Mutations in an antibody Fv against a Bacteriovoracaceae CoA-binding protein

An arginine on one of the target's helices was the most distinctive residue of this site, since both antibody chains met it, through a salt bridge, backbone hydrogen bonds and packing. The target was a CoA-binding protein from Bacteriovoracaceae, possibly a single domain of it. All structures and binding effects described here were predicted by computation, and none was measured.

Target sequence: MKVVVFGYSENPERYSNMAANLLHDYKHEVVTINPRQEEELKKINTTFHTLTLYVNPQISDKYQDLLLSSKPKRVIFNPGTENPALEKKFEAQGAEVVIGCTLVMLRTQQFD

Starting Fv: VH: EVQLQQSGPELVQPGASVKISCKTSGYSILSFFMHWVKQSHGKSLEWIGGIYASFDLLSYKQSFKDKATLTVDKSSSTAYMELNSLTSEDSAVYYCATEEHGYWGQGTLVTVSA VL: DILLTQSPAILSVSPGERVSFSCRASQSVEKFLHWFQQRINGSPRLLIEYVKYRASGIPSRFSGSGSGTDFTLTINSVESEDIADYYCQQILGTTATFGSGTKLEIK

Here is the predicted structure of the unmutated complex.
């Protein structure tokens, strides 16, 4: 499936980097977005299935309109990214909201 | 900062049960595949099982399948392990640990009096 | 169950020496292998994730390598604070296994 990794880092020791690599190894199409580079935000203007968040709540609040307008089928809130207000807004759109770790979901076959 | 705070030491008689708690703070317990680990004195680490509450996923090492019961109380962000039918072989330190980020509790000493 | 064999059981080295810990799996665990340190009276501490990625706050003298069935943890220059037991752990699928451990002693 097509997956957006929001909060991507080029640092290979960061979980968002590891997640993008493992998603690719499991044959998913991966779109990486580093929100610190604002030109990358336009990458979210594509049809995709899953949004996986690697940003703290202050950042996801800042970009919540962008994230909500992307209309993902599923949103994963990885450890440390929990945002109850945003979670409820995605649920109200009909998205599946997951509290969990993308890496562990892939490894345990809970991602598909 | 995430912390895993385990319940205090237990001194119990053979045949009894004990329930060890592991309270998470900082992150939601739903974020974690929680592992439980046994360490007898002077021995290696032994994986007991794990629980991933977001997915109702329970996994046990076969030798612990009838010994241990893992649960999560989402409202208190607390994981539990119950050990039944205790014998002296169950005397050990028991840890909870998250798979993600490698957070470990401080351990709970269980002593089964002979 | 996947068996992890750690060798040797005890490593005894001088400060400043390079030391390597071996972990061998009974079947491929791909890259799903972690390393832990446990000092006396302490809880285990995650050192290395997914074979080679240092956990947060772990000094650069620690590194990991390997794949499939053969894995190595290396300390480039041993320090006295590194006296501990070292464990590998496989996490392939929904179960996990720890190795038997290697004790590091400083001469």
């Amino acid at each position: 499936m097509k997956v957006v990794v929001f909060g991507y880092s080029e640092n290979p020791e960061r979980y968002s980097n590891m997640a993008a690599n493992l998603l690719h190894d499991y044959k998913h199409e991966v779109v990486t977005i580093n929100p610190r580079q604002e030109e990358e935000l336009k990458k979210i203007n594509t049809t995709f299935h899953t949004l996986t968040l690697y940003v703290n709540p202050q950042i996801s609040d800042k970009y919540q309109d962008l994230l909500l307008s992307s209309k993902p089928k599923r949103v994963i809130f990885n450890p440390g990214t929990e945002n109850p207000a945003l979670e409820k807004k995605f649920e109200a759109q009909g998205a599946e909201v997951v509290i969990g770790c993308t890496l562990v979901m892939l490894r345990t076959q809970q991602f598909d | 900062e995430v912390q895993l705070q385990q319940s205090g030491p237990e001194l119990v008689q053979p045949g009894a049960s004990v329930k060890i708690s592991c309270k998470t703070s900082g992150y939601s317990i739903l974020s974690f595949f929680m592992h439980w680990v046994k360490q007898s004195h002077g021995k290696s680490l032994e994986w007991i099982g794990g629980i991933y509450a977001s997915f109702d996923l329970l996994s046990y090492k076969q030798s612990f399948k009838d010994k241990a019961t893992l649960t999560v109380d989402k409202s208190s962000s607390t994981a539990y392990m119950e050990l039944n039918s205790l014998t002296s072989e169950d005397s050990a330190v028991y840890y909870c640990a998250t798979e993600e980020h490698g957070y470990w509790g401080q351990g709970t000493l269980v002593t089964v009096s002979a | 169950d996947i068996l992890l064999t750690q060798s040797p059981a005890i490593l005894s080295v001088s400060p400043g020496e390079r030391v390597s810990f071996s972990c061998r799996a009974s079947q491929s665990v791909e890259k799903f292998l972690h390393w832990f340190q446990q000092r006396i009276n302490g809880s285990p501490r995650l050192l290395i994730e997914y074979v080679k990625y240092r956990a947060s706050g772990i000094p650069s003298r620690f590194s990991g390598s390997g794949s499939g069935t053969d894995f190595t943890l290396t300390i480039n220059s041993v320090e006295s604070e590194d006296i501990a037991d070292y464990y590998c752990q496989q996490i392939l699928g929904t179960t996990a296994t720890f190795g038997s451990g290697t004790k590091l002693e400083i001469k």

Numbering is sequential along each chain. Binder residues are labelled heavy-chain or light-chain, and all others belong to the target. In the starting model, the arginine, Arg107, paired with heavy-chain Glu99 and lay against light-chain CDR-L1 and CDR-L3. The heavy-chain loops covered its helical neighbours Val104, Met105 and Thr108, the strand at Val98 and Ile99, and the loop at Pro79. Light-chain CDR-L2 faced Pro12, Glu13 and Met18, while both chains reached Tyr15. The starting design served as the first running best.

Mutant 1. Heavy-chain L57I with light-chain L92V was predicted to improve binding. In CDR-H2, heavy-chain Leu57 had rested on Thr108, and the isoleucine kept that contact while also reaching Gln110. Light-chain position 92 only grazed Arg107 as either leucine or valine, and the backbone hydrogen bond from neighbouring light-chain Ile91 to Arg107 disappeared. The wider packing may have helped, but the mutations were not tested separately. Both were carried forward.

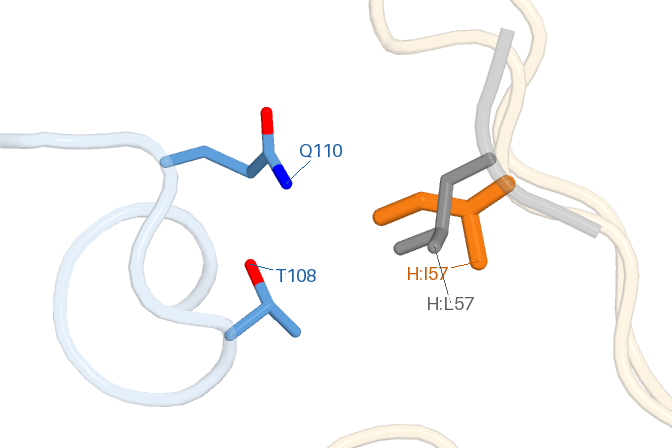
Heavy-chain L57I beside Thr108 and Gln110, with the old side chain in gray, the new one in orange and target residues in blue. Here and below, any dashes link polar atoms that lie close in one sampled model; the discussion ignores those that don't recur across predictions.

Mutant 2. With heavy-chain H101F and light-chain K31S, predicted binding was far weaker than for the running best. Heavy-chain His101 in CDR-H3 had packed against Tyr15 and hydrogen-bonded to it through the backbone. Light-chain Lys31 in CDR-L1 had lain against Leu22 and formed a salt bridge with Asp25. Phenylalanine lacks histidine's polar ring atoms and serine cannot supply lysine's charge or reach, so either could have mattered. The mutant could not be placed reliably on the target and was dropped.

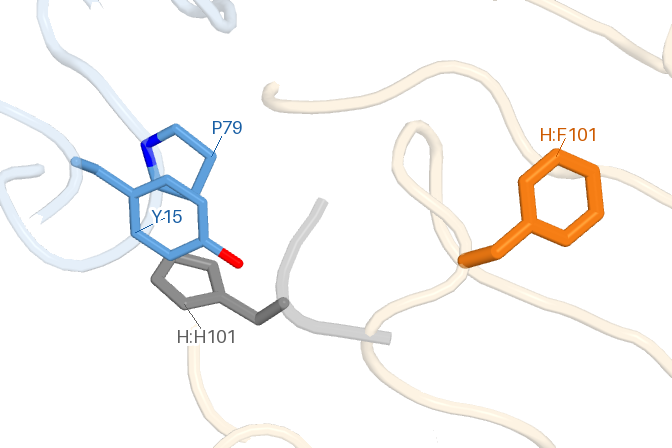
Heavy-chain H101F near Tyr15 and Pro79, laid onto the earlier design's pose.

Mutant 3. Heavy-chain I57H and light-chain K31Y together were predicted to impair binding severely. A polar ring replaced the aliphatic side chain against Thr108 and Gln110, and a neutral aromatic replaced the lysine paired with Asp25. No dependable pose emerged, so the new contacts were unknown. Loss of that positive charge was shared with mutant 2, which made it a plausible cause. Neither mutation was kept.

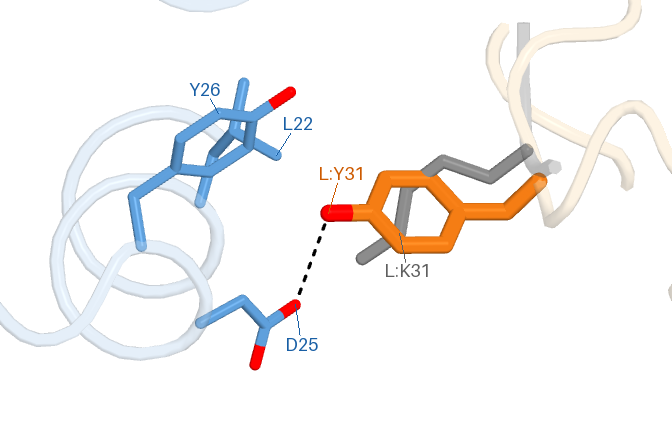
Light-chain K31Y with target residues Leu22, Asp25 and Tyr26.

Mutant 4. The combination of heavy-chain S31Y and H101F was predicted to bind much more weakly. Heavy-chain Ser31 in CDR-H1 had sat against Pro79 and hydrogen-bonded to Glu82, a close approach that suits a small polar residue. Tyrosine added considerable bulk there, while the histidine beside Tyr15 was again replaced. The complex was too uncertain to show which change mattered, and the running best stood.

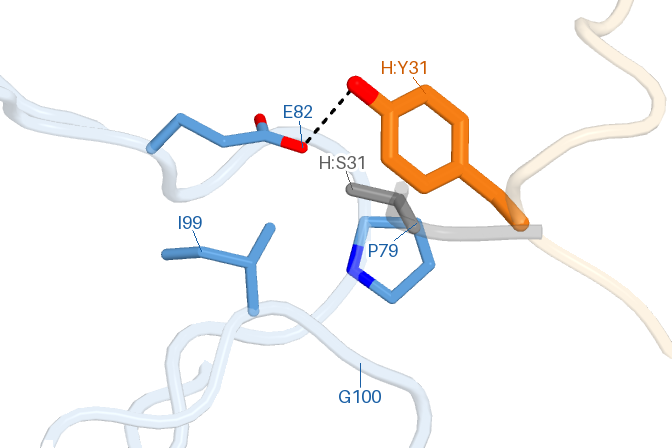
Heavy-chain S31Y among Pro79, Glu82, Ile99 and Gly100.

Mutant 5. Light-chain R54L plus I91G weakened predicted binding. In CDR-L2, light-chain Leu54 still touched Glu13 but could not form the arginine's salt bridge. In CDR-L3, light-chain Gly91 gave up the isoleucine's packing against Arg107 and made a backbone hydrogen bond to it instead. Heavy-chain Phe33, Glu99 and His101 gained packing on Thr108, Arg107 and Pro79, respectively. These gains apparently did not offset the lost charge pair, the lost side chain, or both, and the mutant was set aside.

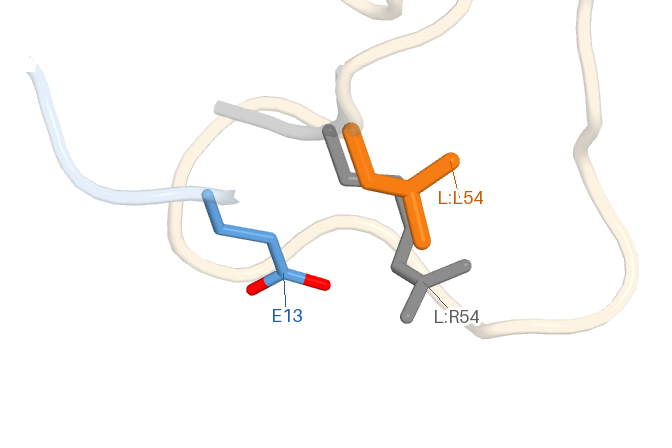
Light-chain R54L next to Glu13.

Mutant 6. Pairing heavy-chain S31Y with light-chain F32D was predicted to impair binding greatly. The tyrosine spread across Phe77, Asn78, Pro79, Ile99 and Gly100 and hydrogen-bonded to the backbone of Glu82, while heavy-chain Phe33 gained contact with Thr108. Light-chain Asp32 still touched Arg107, as the phenylalanine had, but formed no salt bridge. Crowding by the tyrosine, or an unpaired charge in place of an aromatic face, may have outweighed the broader contact. Both mutations were discarded.

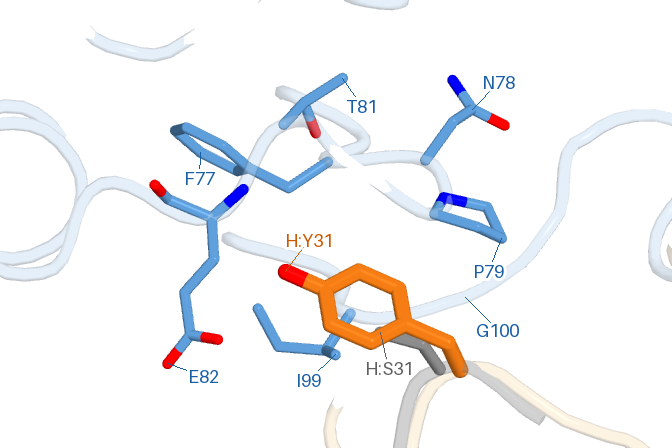
Heavy-chain S31Y with the surrounding target residues, including Phe77, Asn78, Pro79, Glu82 and Ile99.

Mutant 7. For heavy-chain Y52K with H101I, predicted binding fell sharply. Heavy-chain Tyr52 in CDR-H2 had both hydrogen-bonded to the backbone of Cys101 and packed against Val104. A flexible, charged lysine was probably a poor substitute on that largely nonpolar surface, although the histidine at Tyr15 was lost as well. The model settled on no trustworthy arrangement, and the running best was unchanged.

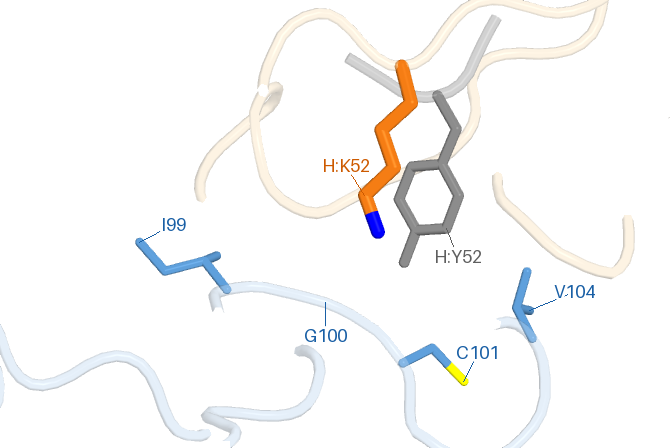
Heavy-chain Y52K near Ile99, Gly100, Cys101 and Val104, laid onto the earlier design's pose.

Mutant 8. Light-chain E30G and I91L gave a design predicted to bind more tightly. Light-chain Glu30 had only brushed Tyr26, and the glycine made no lasting contact. Light-chain Leu91 packed against Arg107 as the isoleucine had, and heavy-chain Phe33 gained contact with Thr108. Leucine's different branching may have fitted the arginine better, or removing an acid from the loop facing Asp25 may have eased repulsion. This mutant became the running best.

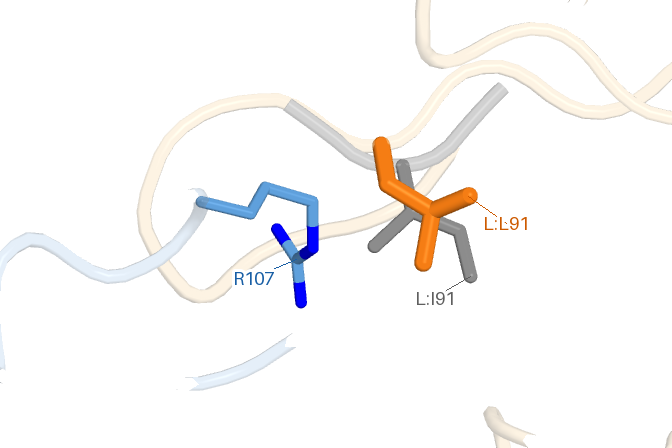
Light-chain I91L against Arg107.

Mutant 9. Heavy-chain F33G with light-chain Y50M was predicted to bind far more weakly. Heavy-chain Phe33 had covered Val104 and Thr108, and light-chain Tyr50 had covered Met18 and Leu103. Glycine offered no side chain and methionine no flat ring, so nonpolar packing probably suffered on both sides of the interface. No reliable pose was found, and neither mutation was retained.

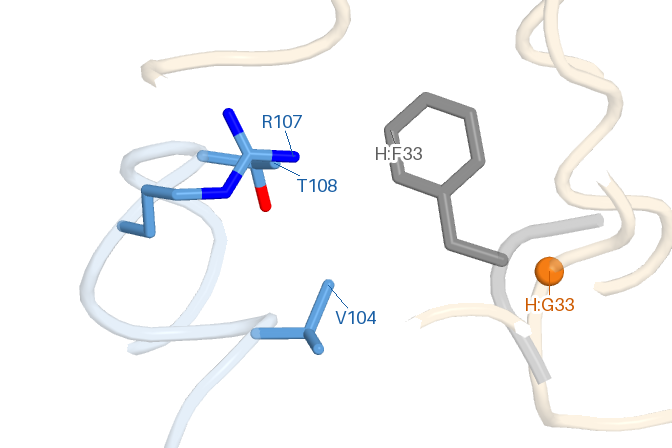
Heavy-chain F33G by Val104, Arg107 and Thr108, laid onto the earlier design's pose.

Mutant 10. After heavy-chain H101M and light-chain T94E, predicted binding was much weaker. The histidine had by now been contacting Pro79 as well as Tyr15, and light-chain Thr94 had rested on Thr108. Methionine removed the compact polar ring, while glutamate brought a longer, charged side chain to a neutral contact. With the binding mode unresolved, their effects could not be separated. The mutant was dropped.

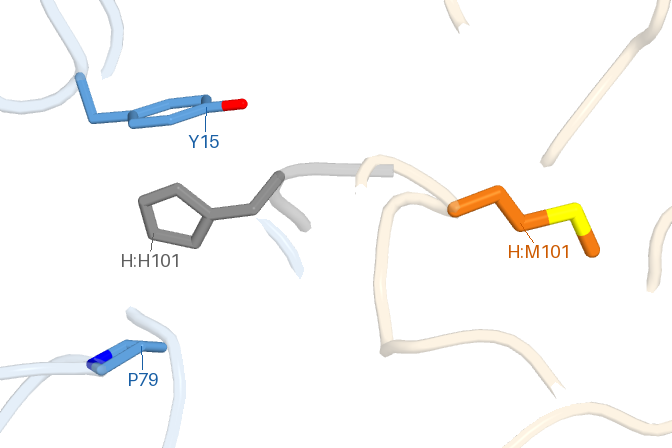
Heavy-chain H101M near Tyr15 and Pro79, laid onto the earlier design's pose.

Mutant 11. Heavy-chain F55I and L58I were predicted to impair binding. Heavy-chain Phe55 had spanned Val98, Met105 and Gln110, whereas the shorter isoleucine no longer reached Val98. Heavy-chain position 58 had no persistent target contact with either residue. Reduced coverage of the strand was therefore the likelier explanation, and the running best stayed in place.

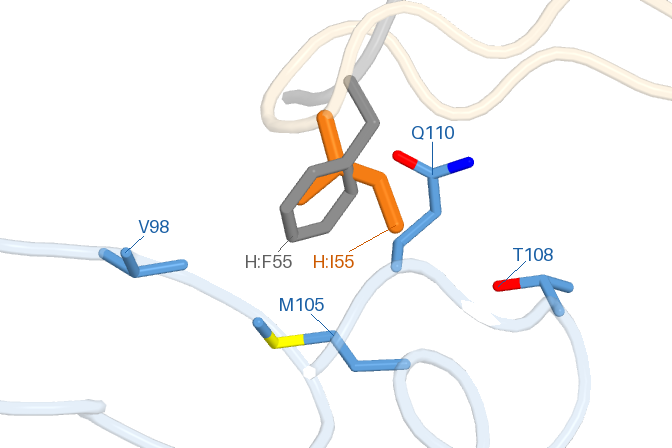
Heavy-chain F55I with Val98, Met105, Thr108 and Gln110.

Mutant 12. Light-chain L91I and V92L, which restored the starting CDR-L3, made predicted binding far weaker. Light-chain Ile91 packed against Arg107 and regained its backbone hydrogen bond, position 92 of that chain remained marginal, and heavy-chain Glu99 added packing on the arginine. However, heavy-chain Phe33 lost Thr108 and light-chain Phe32 lost Leu22. This suggested that the leucine and valine pair seated the wider interface better, and that the hydrogen bond was no substitute. The reversion was not kept.

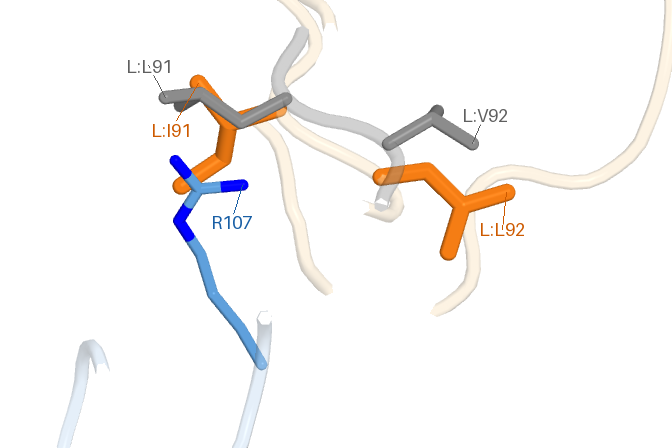
Light-chain L91I and V92L beside Arg107.

Mutant 13. Heavy-chain H101L combined with light-chain K31Y was predicted to impair binding heavily. Leucine replaced the histidine against Tyr15 and Pro79, and tyrosine removed the charge opposite Asp25. As with the earlier substitutions at either position, no credible pose resulted. That pattern suggested that both original residues mattered, though neither was ever changed alone. The running best remained.

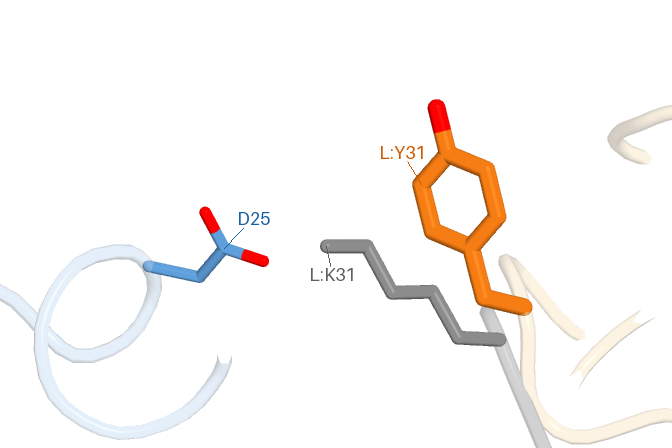
Light-chain K31Y near Asp25, laid onto the earlier design's pose.

Mutant 14. With light-chain L33F and R54N, predicted binding was stronger. Light-chain position 33 made no steady target contact before or after, and light-chain Asn54 only skimmed Glu13, giving up the arginine's packing and salt bridge. The contacts did not explain the gain, though the phenylalanine may have altered the support beneath CDR-L1. The salt bridge appeared dispensable here, which pointed toward light-chain I91G as the more likely liability in mutant 5. Both mutations were carried forward.

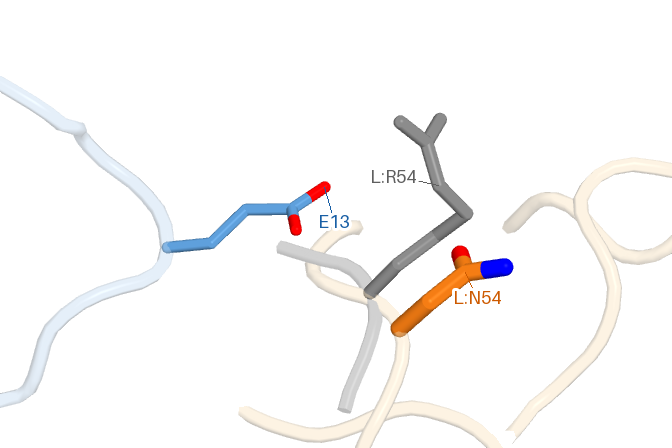
Light-chain R54N next to Glu13.

Mutant 15. Heavy-chain I57L and light-chain Y53F were predicted to improve binding. The restored heavy-chain leucine rested on Thr108, whereas the isoleucine had by then been touching only Gln110. Light-chain Phe53 kept the tyrosine's packing against Pro12, Glu13 and Met18, suggesting that the ring sufficed without its hydroxyl. The result also cast doubt on heavy-chain L57I as the source of the gain in mutant 1. This design became the running best.

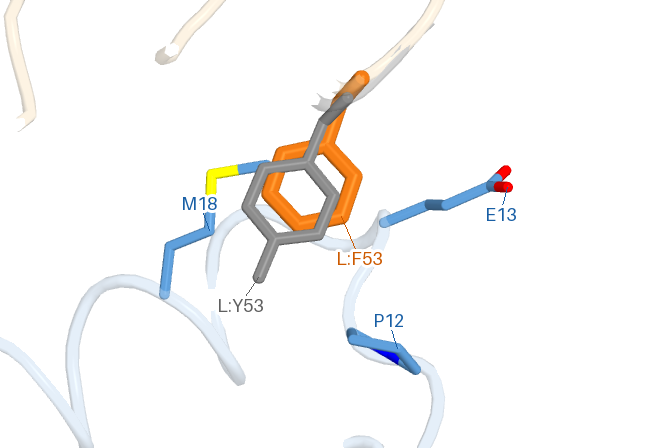
Light-chain Y53F against Pro12, Glu13 and Met18.

Mutant 16. Heavy-chain S54L with F55Y was predicted to bind much more weakly. Heavy-chain Ser54 had hydrogen-bonded to the backbone of Ile99, but leucine only skirted Val98, Ile99 and Gly100. Heavy-chain Tyr55 kept Met105 and Gln110 and lost Val98. Heavy-chain Phe32 and His101 gained packing on Pro79, and the histidine regained its backbone bond to Tyr15, while light-chain Phe32 lost Leu103. The larger residues had probably displaced CDR-H2 from the strand, and they were not retained.

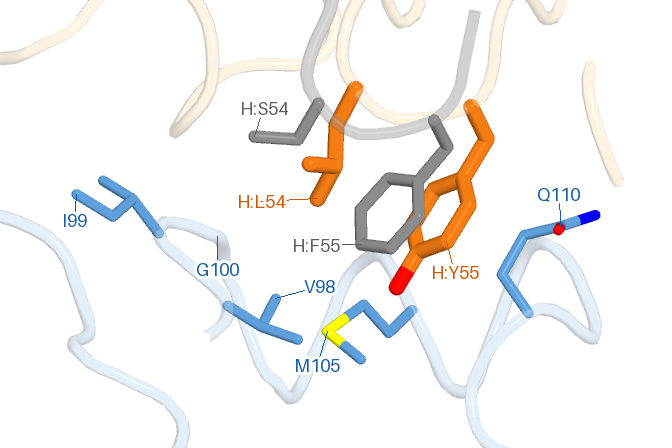
Heavy-chain S54L and F55Y with Val98, Ile99, Gly100, Met105 and Gln110.

The best design overall was mutant 15, which had a confidently modelled interface and was predicted to bind far more tightly than the start. It carried light-chain E30G, L33F, Y53F, R54N, I91L and L92V, with the heavy chain back at its starting sequence.

Final Fv: VH: EVQLQQSGPELVQPGASVKISCKTSGYSILSFFMHWVKQSHGKSLEWIGGIYASFDLLSYKQSFKDKATLTVDKSSSTAYMELNSLTSEDSAVYYCATEEHGYWGQGTLVTVSA VL: DILLTQSPAILSVSPGERVSFSCRASQSVGKFFHWFQQRINGSPRLLIEYVKFNASGIPSRFSGSGSGTDFTLTINSVESEDIADYYCQQLVGTTATFGSGTKLEIK

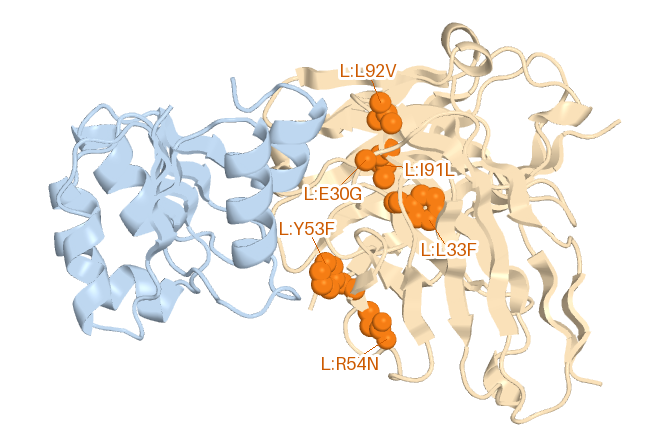
The final complex, with the target in pale blue, the binder in pale orange and side chains that differ from the start as orange spheres.

Because the mutations came in pairs, preferences at single positions remained inferences. Around Arg107, the predictions favored an acid at heavy-chain Glu99, an aromatic at light-chain Phe32, and light-chain Leu91 beside Val92. They favored aromatic cover from heavy-chain Phe33 and Tyr52 over Val104, heavy-chain Phe55 over Val98 and Met105, and light-chain Tyr50 and Phe53 around Met18, with heavy-chain Leu57 and light-chain Thr94 as neutral partners for Thr108. The favored polar contacts were heavy-chain His101 at Tyr15, light-chain Lys31 at Asp25, and small serines at heavy-chain positions 31 and 54, facing Glu82 and the Ile99 backbone. The salt bridge to Glu13 appeared optional. The predictions argued against enlarging those serines, replacing the histidine or lysine, stripping side chains from the nonpolar patches, or introducing charge at neutral packing contacts.